Side-chain edits in a minibinder against a Pasteurellaceae helix-turn-helix protein

A leucine in a loop just beyond a helix marks this site on the target, a helix-turn-helix protein from Pasteurellaceae. Around it lie two alanines, several charged side chains and a methionine–phenylalanine pair. Nothing here has been assayed: all structures and effects on binding are model predictions.

Target sequence, possibly one domain of the protein: MKLKDRLRASFDAKLLKIVEVSEIAGISYSTLQNYLRGVREPSVEILIKFSIHLGINLNWLLTGQGEMFIGGTPESPLTQKEQTLLEDYRESNEQGKEAIEKTASALAGKATFQQRSRTTMHIGNVEQQNHIESLVGDLVFKKGK

Starting binder, 68 residues: SNAARRVIFLEVYAATEGRLSPEQRAAAIRYTKFLIRQLEAQGGRASPADRRLLRDARRALIILRRYQ

In silico complex, binder last:
């Protein structure tokens, strides 16, 4: 795989469109398109932005070796949407934080029960299914401390 | 909602790493299509969270089809 292909794979793995990467990393849309087309390779300054803002492992991006992201595999934790939710939570006052926690706990209990059944039926990979069940179990069984 | 988002994230991540067999990719596409149909059935009554999940599921479907 070329660098441009690994770069696209990293955006795809986070479910990010180019415009969203542009906003997160502070790199213009047209510049990002040039990197994805292979017209230009990223400078050191741009590579640093990919690492800091998107968590891309630069050794992997440049060589294909190692994990795609600094945090490891997708069973660890946060999509862009989850990150946005955490940022909104962190910026809420204490009353807002309590409301979010209570609502999320209540909805996760219902959603977790239904989703476990459906997820099992639709996932054909036993390894993925076991991983998903572990994540669902962790969410339900997480310490309420 | 969170579980559904995690499922599509894990499917997409596995696809971008070339770790889905043809059978697993087909199953992932079927699940993602099913999720899209369920969310679209909500129409204008969909919550903001479910509207965001629908956008993510549609993106995931495109990505799953892109990777072999």
């Amino acid at each position: 795989m070329k660098l441009k292909d690994r770069l696209r794979a990293s955006f795809d793995a986070k479910l990010l469109k180019i415009v969203e990467v542009s906003e997160i990393a502070g790199i213009s849309y047209s510049t990002l398109q040039n990197y994805l087309r292979g017209v230009r390779e990223p400078s050191v300054e741009i590579l640093i932005k990919f690492s800091i803002h998107l968590g891309i492992n630069l050794n992997w991006l440049l060589t294909g070796q190692g994990e795609m992201f600094i945090g490891g595999t997708p069973e660890s934790p946060l999509t862009q949407k989850e990150q946005t939710l955490l940022e909104d939570y962190r910026e809420s006052n204490e009353q807002g934080k309590e409301a979010i926690e209570k609502t999320a706990s209540a909805l996760a209990g219902k959603a977790t029960f239904q989703q476990r059944s459906r997820t099992t039926m639709h996932i054909g990979n036993v390894e993925q299914q076991n991983h998903i069940e572990s994540l669902v179990g962790d969410l339900v069984f997480k310490k309420g401390k | 909602s969170n579980a559904a988002r995690r499922v599509i994230f894990l499917e997409v991540y596995a696809a971008t790493e070339g770790r889905l067999s043809p059978e697993q990719r087909a199953a992932a596409i079927r699940y993602t299509k099913f999720l899209i149909r369920q969310l679209e059935a909500q129409g204008g009554r969909a919550s903001p969270a479910d509207r965001r999940l629908l956008r993510d599921a549609r993106r995931a479907l495109i990505i799953l089809r892109r990777y072999q």

The binder has three helices and meets the target with the first and third. In helix 1, Val12 rests on target Ala13 and Leu15, and Thr16 on target Ala9, Asp12 and Ala13. In helix 3, Arg59 and Arg66 form salt bridges with target Glu20 and Asp12, respectively. Each step modifies the current lead, the best design up to that point. Residues belong to the binder unless marked as the target's.

Step 1. The edits p.Tyr13Ser/p.Ile63Leu/p.Tyr67His replace three interface residues. Tyr13 lies against target Ala13, Met68, Phe69, Thr73 and Pro74, Ile63 touches target Asp12, and Tyr67 covers target Ala9 and Asp12, hydrogen-bonding to the latter. According to the structural model, the combination decreases binding, and it is dropped. No reliable pose emerges. Lost aromatic packing or a lost hydrogen bond could be responsible, but the edits cannot be separated.

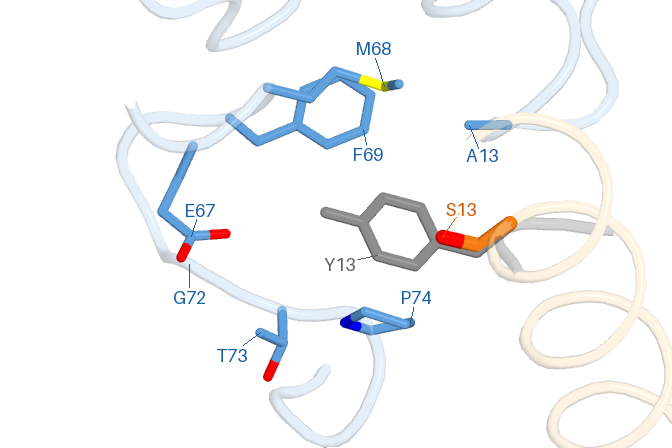
The p.Tyr13Ser edit, with the old side chain gray, the new one orange, and target residues including Ala13, Met68, Phe69 and Pro74 blue. Throughout, dashed lines are the polar contacts of just the one model drawn; some don't hold up in repeat predictions, and the text doesn't count them.

Step 2. In helix 2, p.Ala27Ser adds a hydroxyl to a residue without lasting target contact. The prediction is a large regression from the current lead, which stands. The variant cannot be placed with confidence, and contacts do not explain why. Serine favors helices less than alanine does, so the binder's own fold may suffer.

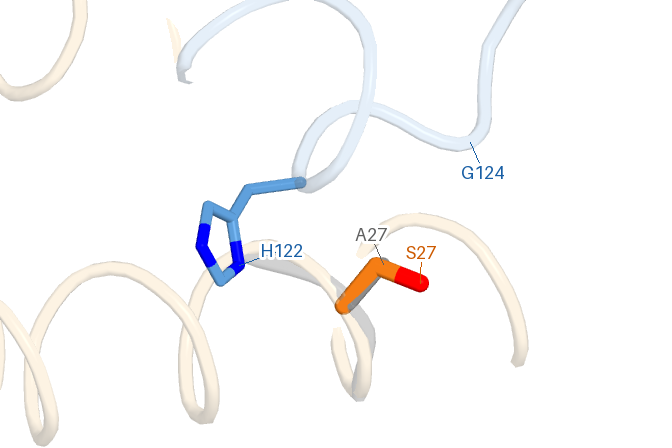
The p.Ala27Ser edit with target His122 and Gly124.

Step 3. The pair p.Ala4Tyr/p.Val7Tyr puts aromatic rings at two helix 1 positions that do not steadily touch the target. It is expected to impair binding severely and is not kept. The complex is poorly defined, possibly because one or both rings crowd the binder's helices.

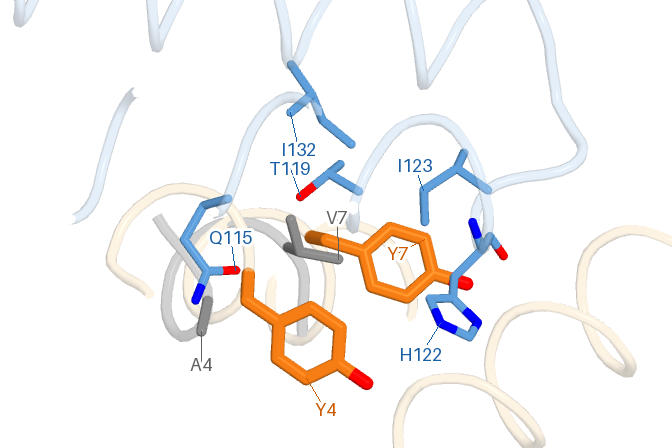
The p.Ala4Tyr/p.Val7Tyr edits with target Gln115, Thr119, His122, Ile123 and Ile132.

Step 4. With p.Arg5Met/p.Phe34Trp, helix 1 loses a charge and helix 2 gains a larger ring. Neither original residue has a regular partner on the target. The binder bearing both is predicted to underperform the current lead by far and is set aside. It has no dependable pose, and the contacts offer no explanation.

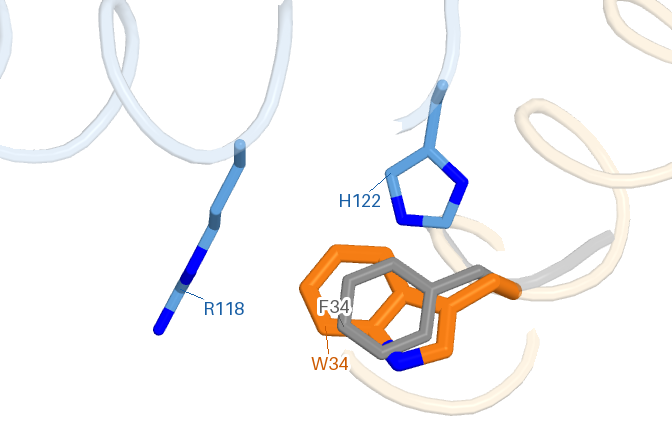
The p.Phe34Trp edit with target Arg118 and His122.

Step 5. In p.Tyr13Met/p.Ala27Ser, a flexible thioether replaces the ring lying on the patch around target Met68 and Phe69, while the noncontacting Ala27 again becomes serine. The model indicates sharply decreased binding, so the lead is unchanged. No clear pose is found. Because p.Ala27Ser alone produces a large loss, this step says little about methionine.

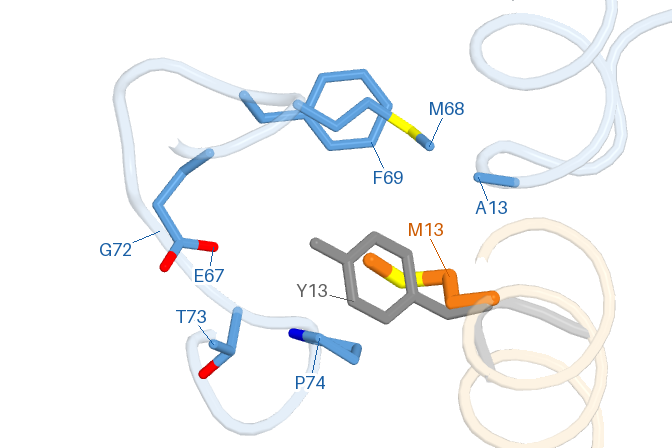
The p.Tyr13Met edit with target residues including Ala13, Met68, Phe69 and Thr73.

Step 6. In helix 3, p.Asp56Leu replaces a carboxylate that only grazes target Leu15. The computed result is an improvement on the current lead, and the edit is carried forward. Leu56 packs against target Leu15, plausibly because a nonpolar side chain covers a leucine more favorably than a charged one. The binder also adopts a different pose, in which Phe9 moves from target Pro74 to target Lys14 and Leu15, and Arg6 gives up a salt bridge with target Glu82.

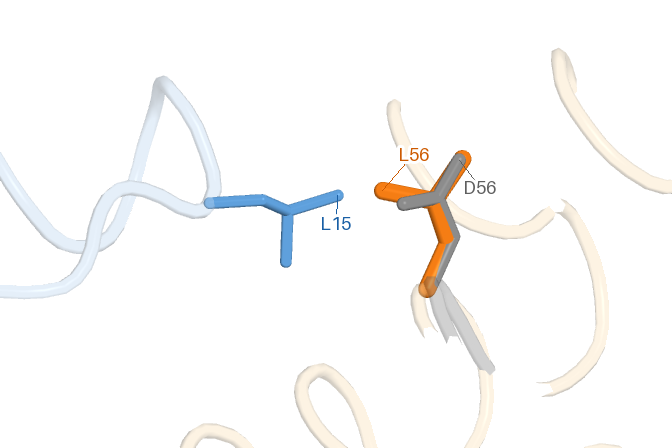
The p.Asp56Leu edit with target Leu15.

Step 7. The edit p.Gln24Met exchanges an amide for a nonpolar side chain in helix 2, where Gln24 makes no persistent target contact. It is predicted to impair binding greatly, and glutamine stays. The binder's placement becomes uncertain, for reasons the interface does not reveal.

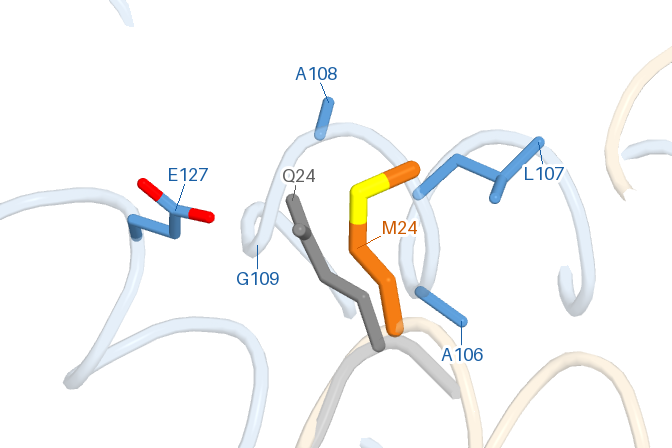
The p.Gln24Met edit with target Ala106, Leu107, Ala108, Gly109 and Glu127.

Step 8. With p.Val7Ser, a valine lacking any steady target partner becomes small and polar. In the model, this binder falls far short of the current lead and is discarded. No trustworthy pose results. Valine may support packing within the binder, which would also fit step 3, although that step changes two positions.

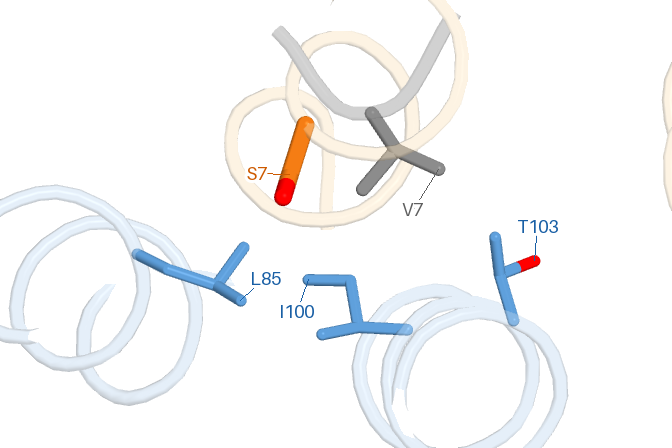
The p.Val7Ser edit with target Leu85, Ile100 and Thr103.

Step 9. The pair p.Phe9Asp/p.Ala60Leu alters Phe9, which lies on target Lys14 and Leu15, and Ala60, which just brushes that leucine. According to the model, binding decreases greatly, and neither edit is retained. The complex is unresolved. Aspartate may place a charge against nonpolar surface, or leucine may be too large for position 60.

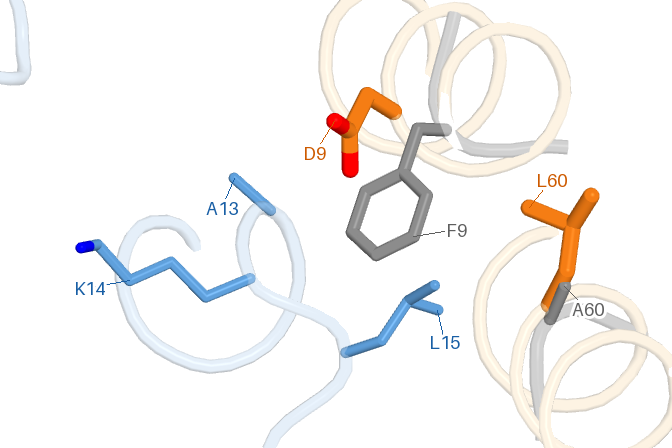
The p.Phe9Asp/p.Ala60Leu edits with target Ala13, Lys14 and Leu15.

Step 10. The edit p.Arg6Ile removes an arginine that has no stable target contact in the current lead. It registers as a large predicted regression, and arginine remains. No convincing pose is available to explain this. A branched hydrophobic residue may suit this part of helix 1 less well than a long, charged one.

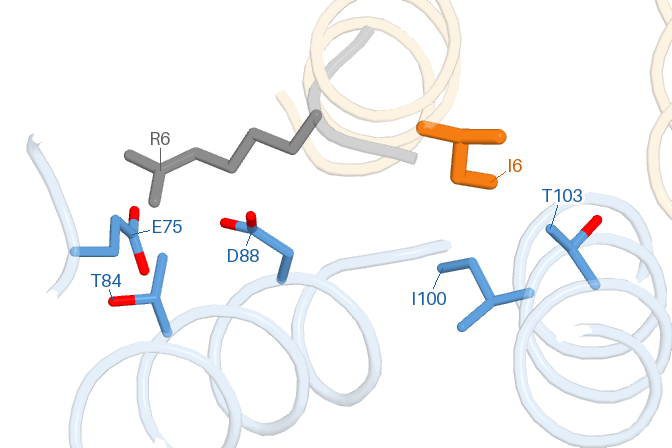
The p.Arg6Ile edit with target Glu75, Thr84, Asp88, Ile100 and Thr103.

Step 11. With p.Val12Leu, the side chain resting on target Ala13 and Leu15 grows by one carbon. This is expected to impair binding severely, so valine is kept. The model cannot seat the variant reliably, which suggests a close fit with little room for a longer, differently branched residue.

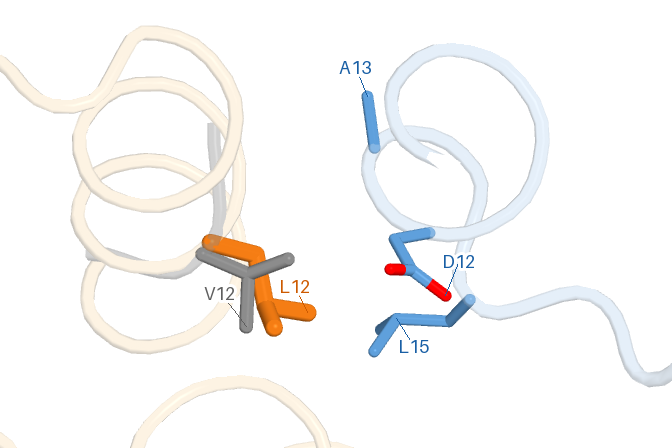
The p.Val12Leu edit with target Asp12, Ala13 and Leu15.

Step 12. The edits p.Leu10Gln/p.Phe34Gly remove hydrophobic side chains from helices 1 and 2, neither in sustained contact with the target. The binder bearing them is predicted to outperform the current lead and takes its place. The new residues make no sustained contact either, but the pose shifts and Arg59 stops packing against target Leu15. Direct contacts do not account for the gain, which may reflect an adjustment between the helices and cannot be assigned to either edit.

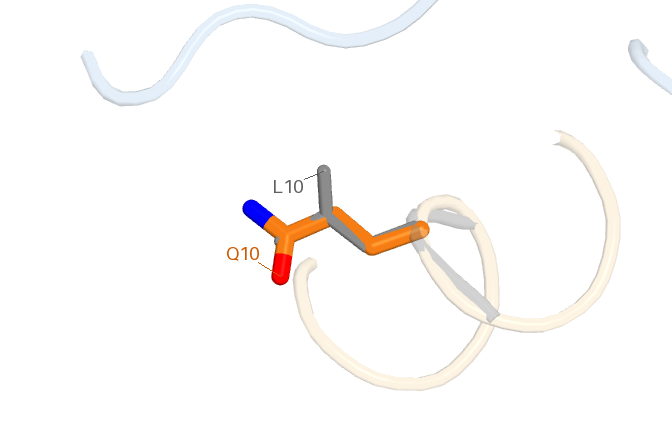
The p.Leu10Gln edit, with no target residue near enough to be drawn.

Step 13. In p.Thr16Val/p.Leu56Asp, the threonine on target Ala9, Asp12 and Ala13 trades its hydroxyl for a methyl, and the leucine on target Leu15 reverts to aspartate. The structural model indicates decreased binding, and the lead stands. In a different pose, Val16 keeps both target alanines but loses target Asp12, while Asp56 still lies against target Leu15. Step 6 suggests that the reversion contributes, so the effect of valine remains open.

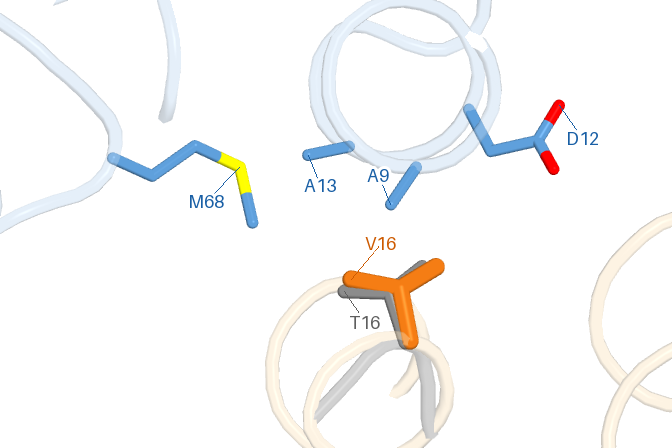
The p.Thr16Val edit with target Ala9, Asp12, Ala13 and Met68.

Step 14. The pair p.Thr16Tyr/p.Arg59Ala enlarges the same threonine and truncates Arg59. That arginine hydrogen-bonds to the backbone of target Leu15, forms a salt bridge with target Glu20, and lies along target Lys17 despite their like charges. The prediction is a steep regression from the current lead, and the pair is dropped. No pose is well supported. Alanine cannot make arginine's polar contacts, and tyrosine may not fit against the target helix; either could explain the loss.

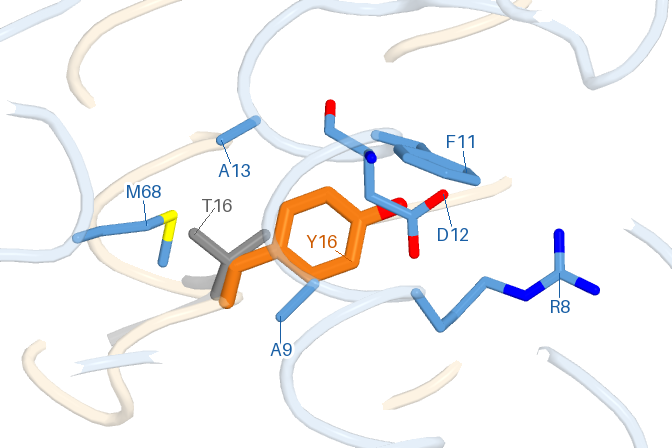
The p.Thr16Tyr edit with target residues including Ala9, Asp12 and Ala13.

Step 15. The edits p.Arg6Val/p.Phe9Leu change Arg6, now touching target Pro77, and Phe9, now spanning target Lys14, Leu15 and Glu75. Together they are expected to weaken binding greatly and are not adopted. The binder has no settled position. Leucine may cover less surface than the ring, but step 10 suggests that a branched residue at position 6 could suffice.

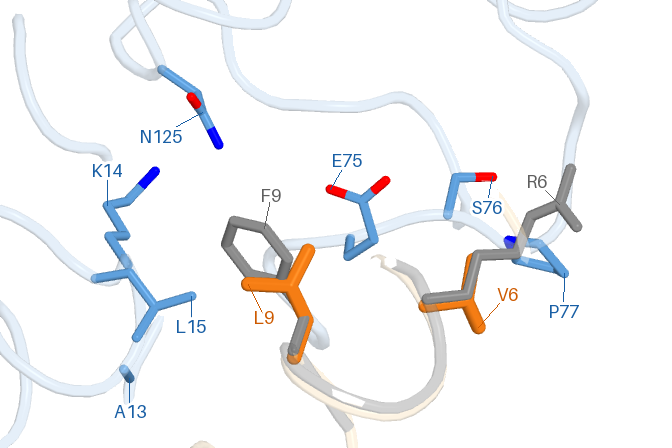
The p.Arg6Val/p.Phe9Leu edits with target residues including Lys14, Leu15, Glu75 and Pro77.

Step 16. The set p.Arg5Tyr/p.Arg6Ile/p.Leu56Glu replaces Arg5, now in a salt bridge with target Glu75, along with Arg6 on target Pro77 and Leu56 on target Leu15. The modelled binder performs far below the current lead and is set aside. Its pose is indeterminate. Plausible causes include the lost salt bridge, the isoleucine already seen in step 10, and a carboxylate beside the target leucine.

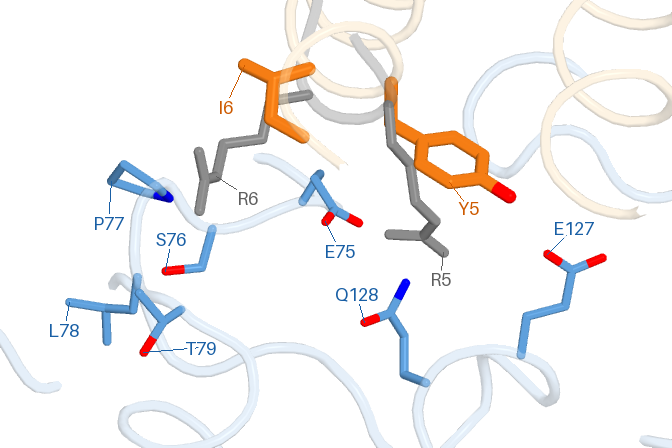
The p.Arg5Tyr/p.Arg6Ile edits with target residues including Glu75, Ser76 and Pro77.

Step 17. The single edit p.Arg59Glu reverses the charge of the residue that engages the target's Leu15 backbone, Lys17 and Glu20. According to the model, binding drops sharply, and Arg59 is retained. No credible pose remains. Glutamate might attract target Lys17, but it cannot donate the hydrogen bond and would likely repel target Glu20.

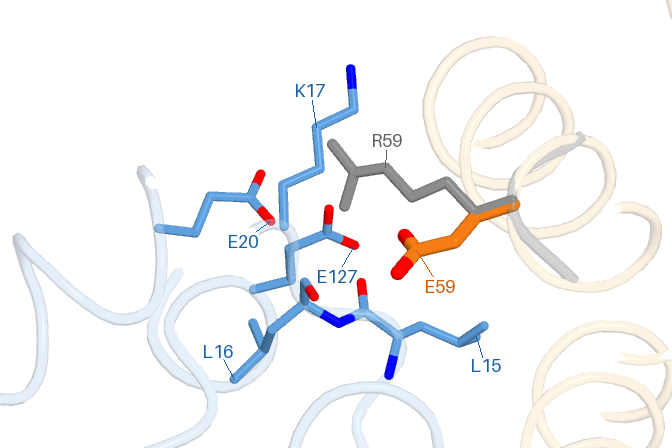
The p.Arg59Glu edit with target residues including Leu15, Lys17 and Glu20.

Step 18. The set p.Tyr13Met/p.Arg52Val/p.Ile63Val alters both contacting helices. Tyr13 touches target Ala13, Met68, Phe69 and Thr73, Arg52 has no consistent target partner, and Ile63 meets target Asp12 and Leu15. The computed result is an improvement on the current lead, and all three edits are carried forward. The pose changes: Met13 rests on target Met68 and Phe69, Val63 touches target Asp12, and Val52 makes no lasting contact. Flexible methionine and the smaller Val63 may let the helices settle more comfortably, although no edit is isolated.

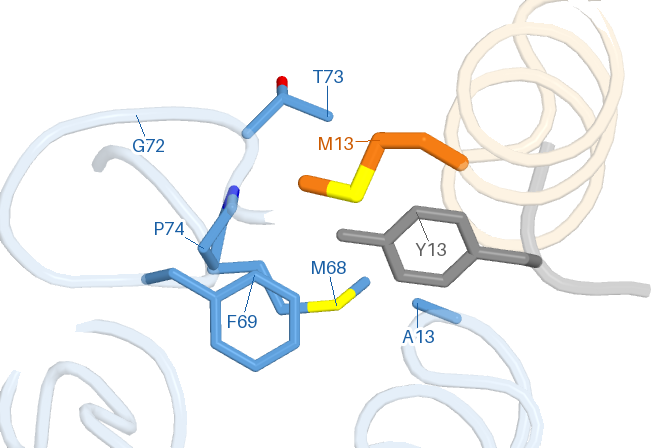
The p.Tyr13Met edit with target residues including Met68, Phe69 and Thr73.

Step 19. In p.Phe9Glu/p.Thr16Lys/p.Pro48Leu, charged residues replace Phe9, on target Lys14, Leu15 and Glu75, and Thr16, on target Ala9, Asp12 and Ala13. Pro48, in helix 3, has no steady contact. The combination is predicted to impair binding severely and is discarded. The model finds no firm pose. Burying charges on largely nonpolar surface may cost more than pairing with target Lys14 or Asp12 could return, though the proline edit may also matter.

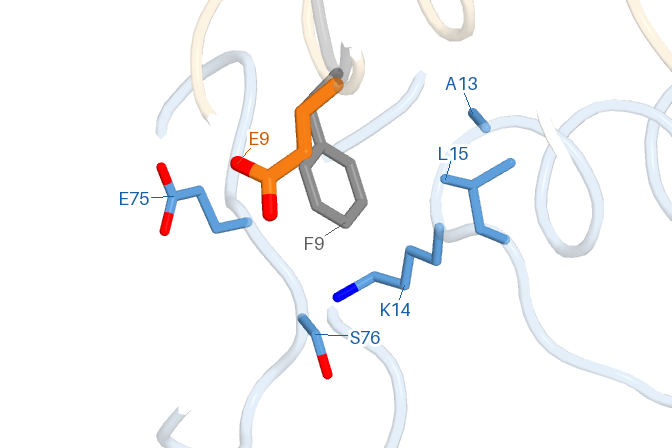
The p.Phe9Glu edit with target Ala13, Lys14, Leu15, Glu75 and Ser76.

The best design overall is that of step 18, which carries p.Leu10Gln/p.Tyr13Met/p.Phe34Gly/p.Arg52Val/p.Asp56Leu/p.Ile63Val. It is predicted to bind far better than the starting binder, and its interface is modelled with confidence.

Final sequence: SNAARRVIFQEVMAATEGRLSPEQRAAAIRYTKGLIRQLEAQGGRASPADRVLLRLARRALIVLRRYQ

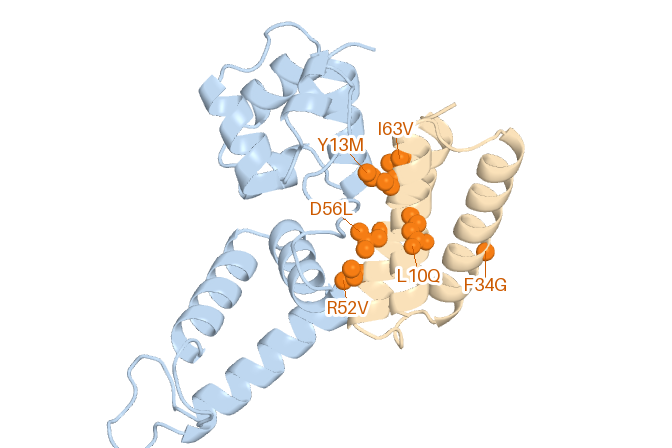
The whole final complex, with the target pale blue, the binder pale orange and the side chains that differ from the start as orange spheres.

The predictions favor a nonpolar collar around target Leu15, formed by Phe9, Val12, Leu56 and Ala60. Single edits support leucine over aspartate at position 56 and valine over leucine at position 12. The favored design also sets compact Thr16 and Val63 against the target helix and hydrophobic Met13 against target Met68 and Phe69, although these positions are varied only in combination.

Polar contacts border this patch. The model strongly prefers arginine to glutamate at position 59, where it reaches target Glu20 and the target Leu15 backbone. Arg5 pairs with target Glu75, while Arg66 and Tyr67 engage target Asp12, but none of these three is tested alone.

The predictions argue against acidic residues facing target Leu15 or Glu20, against extra bulk at position 12 and, less certainly, against large residues at positions 16 and 60. They also favor keeping Arg6, Val7, Gln24 and Ala27, where single edits bring large predicted losses even without steady target contact.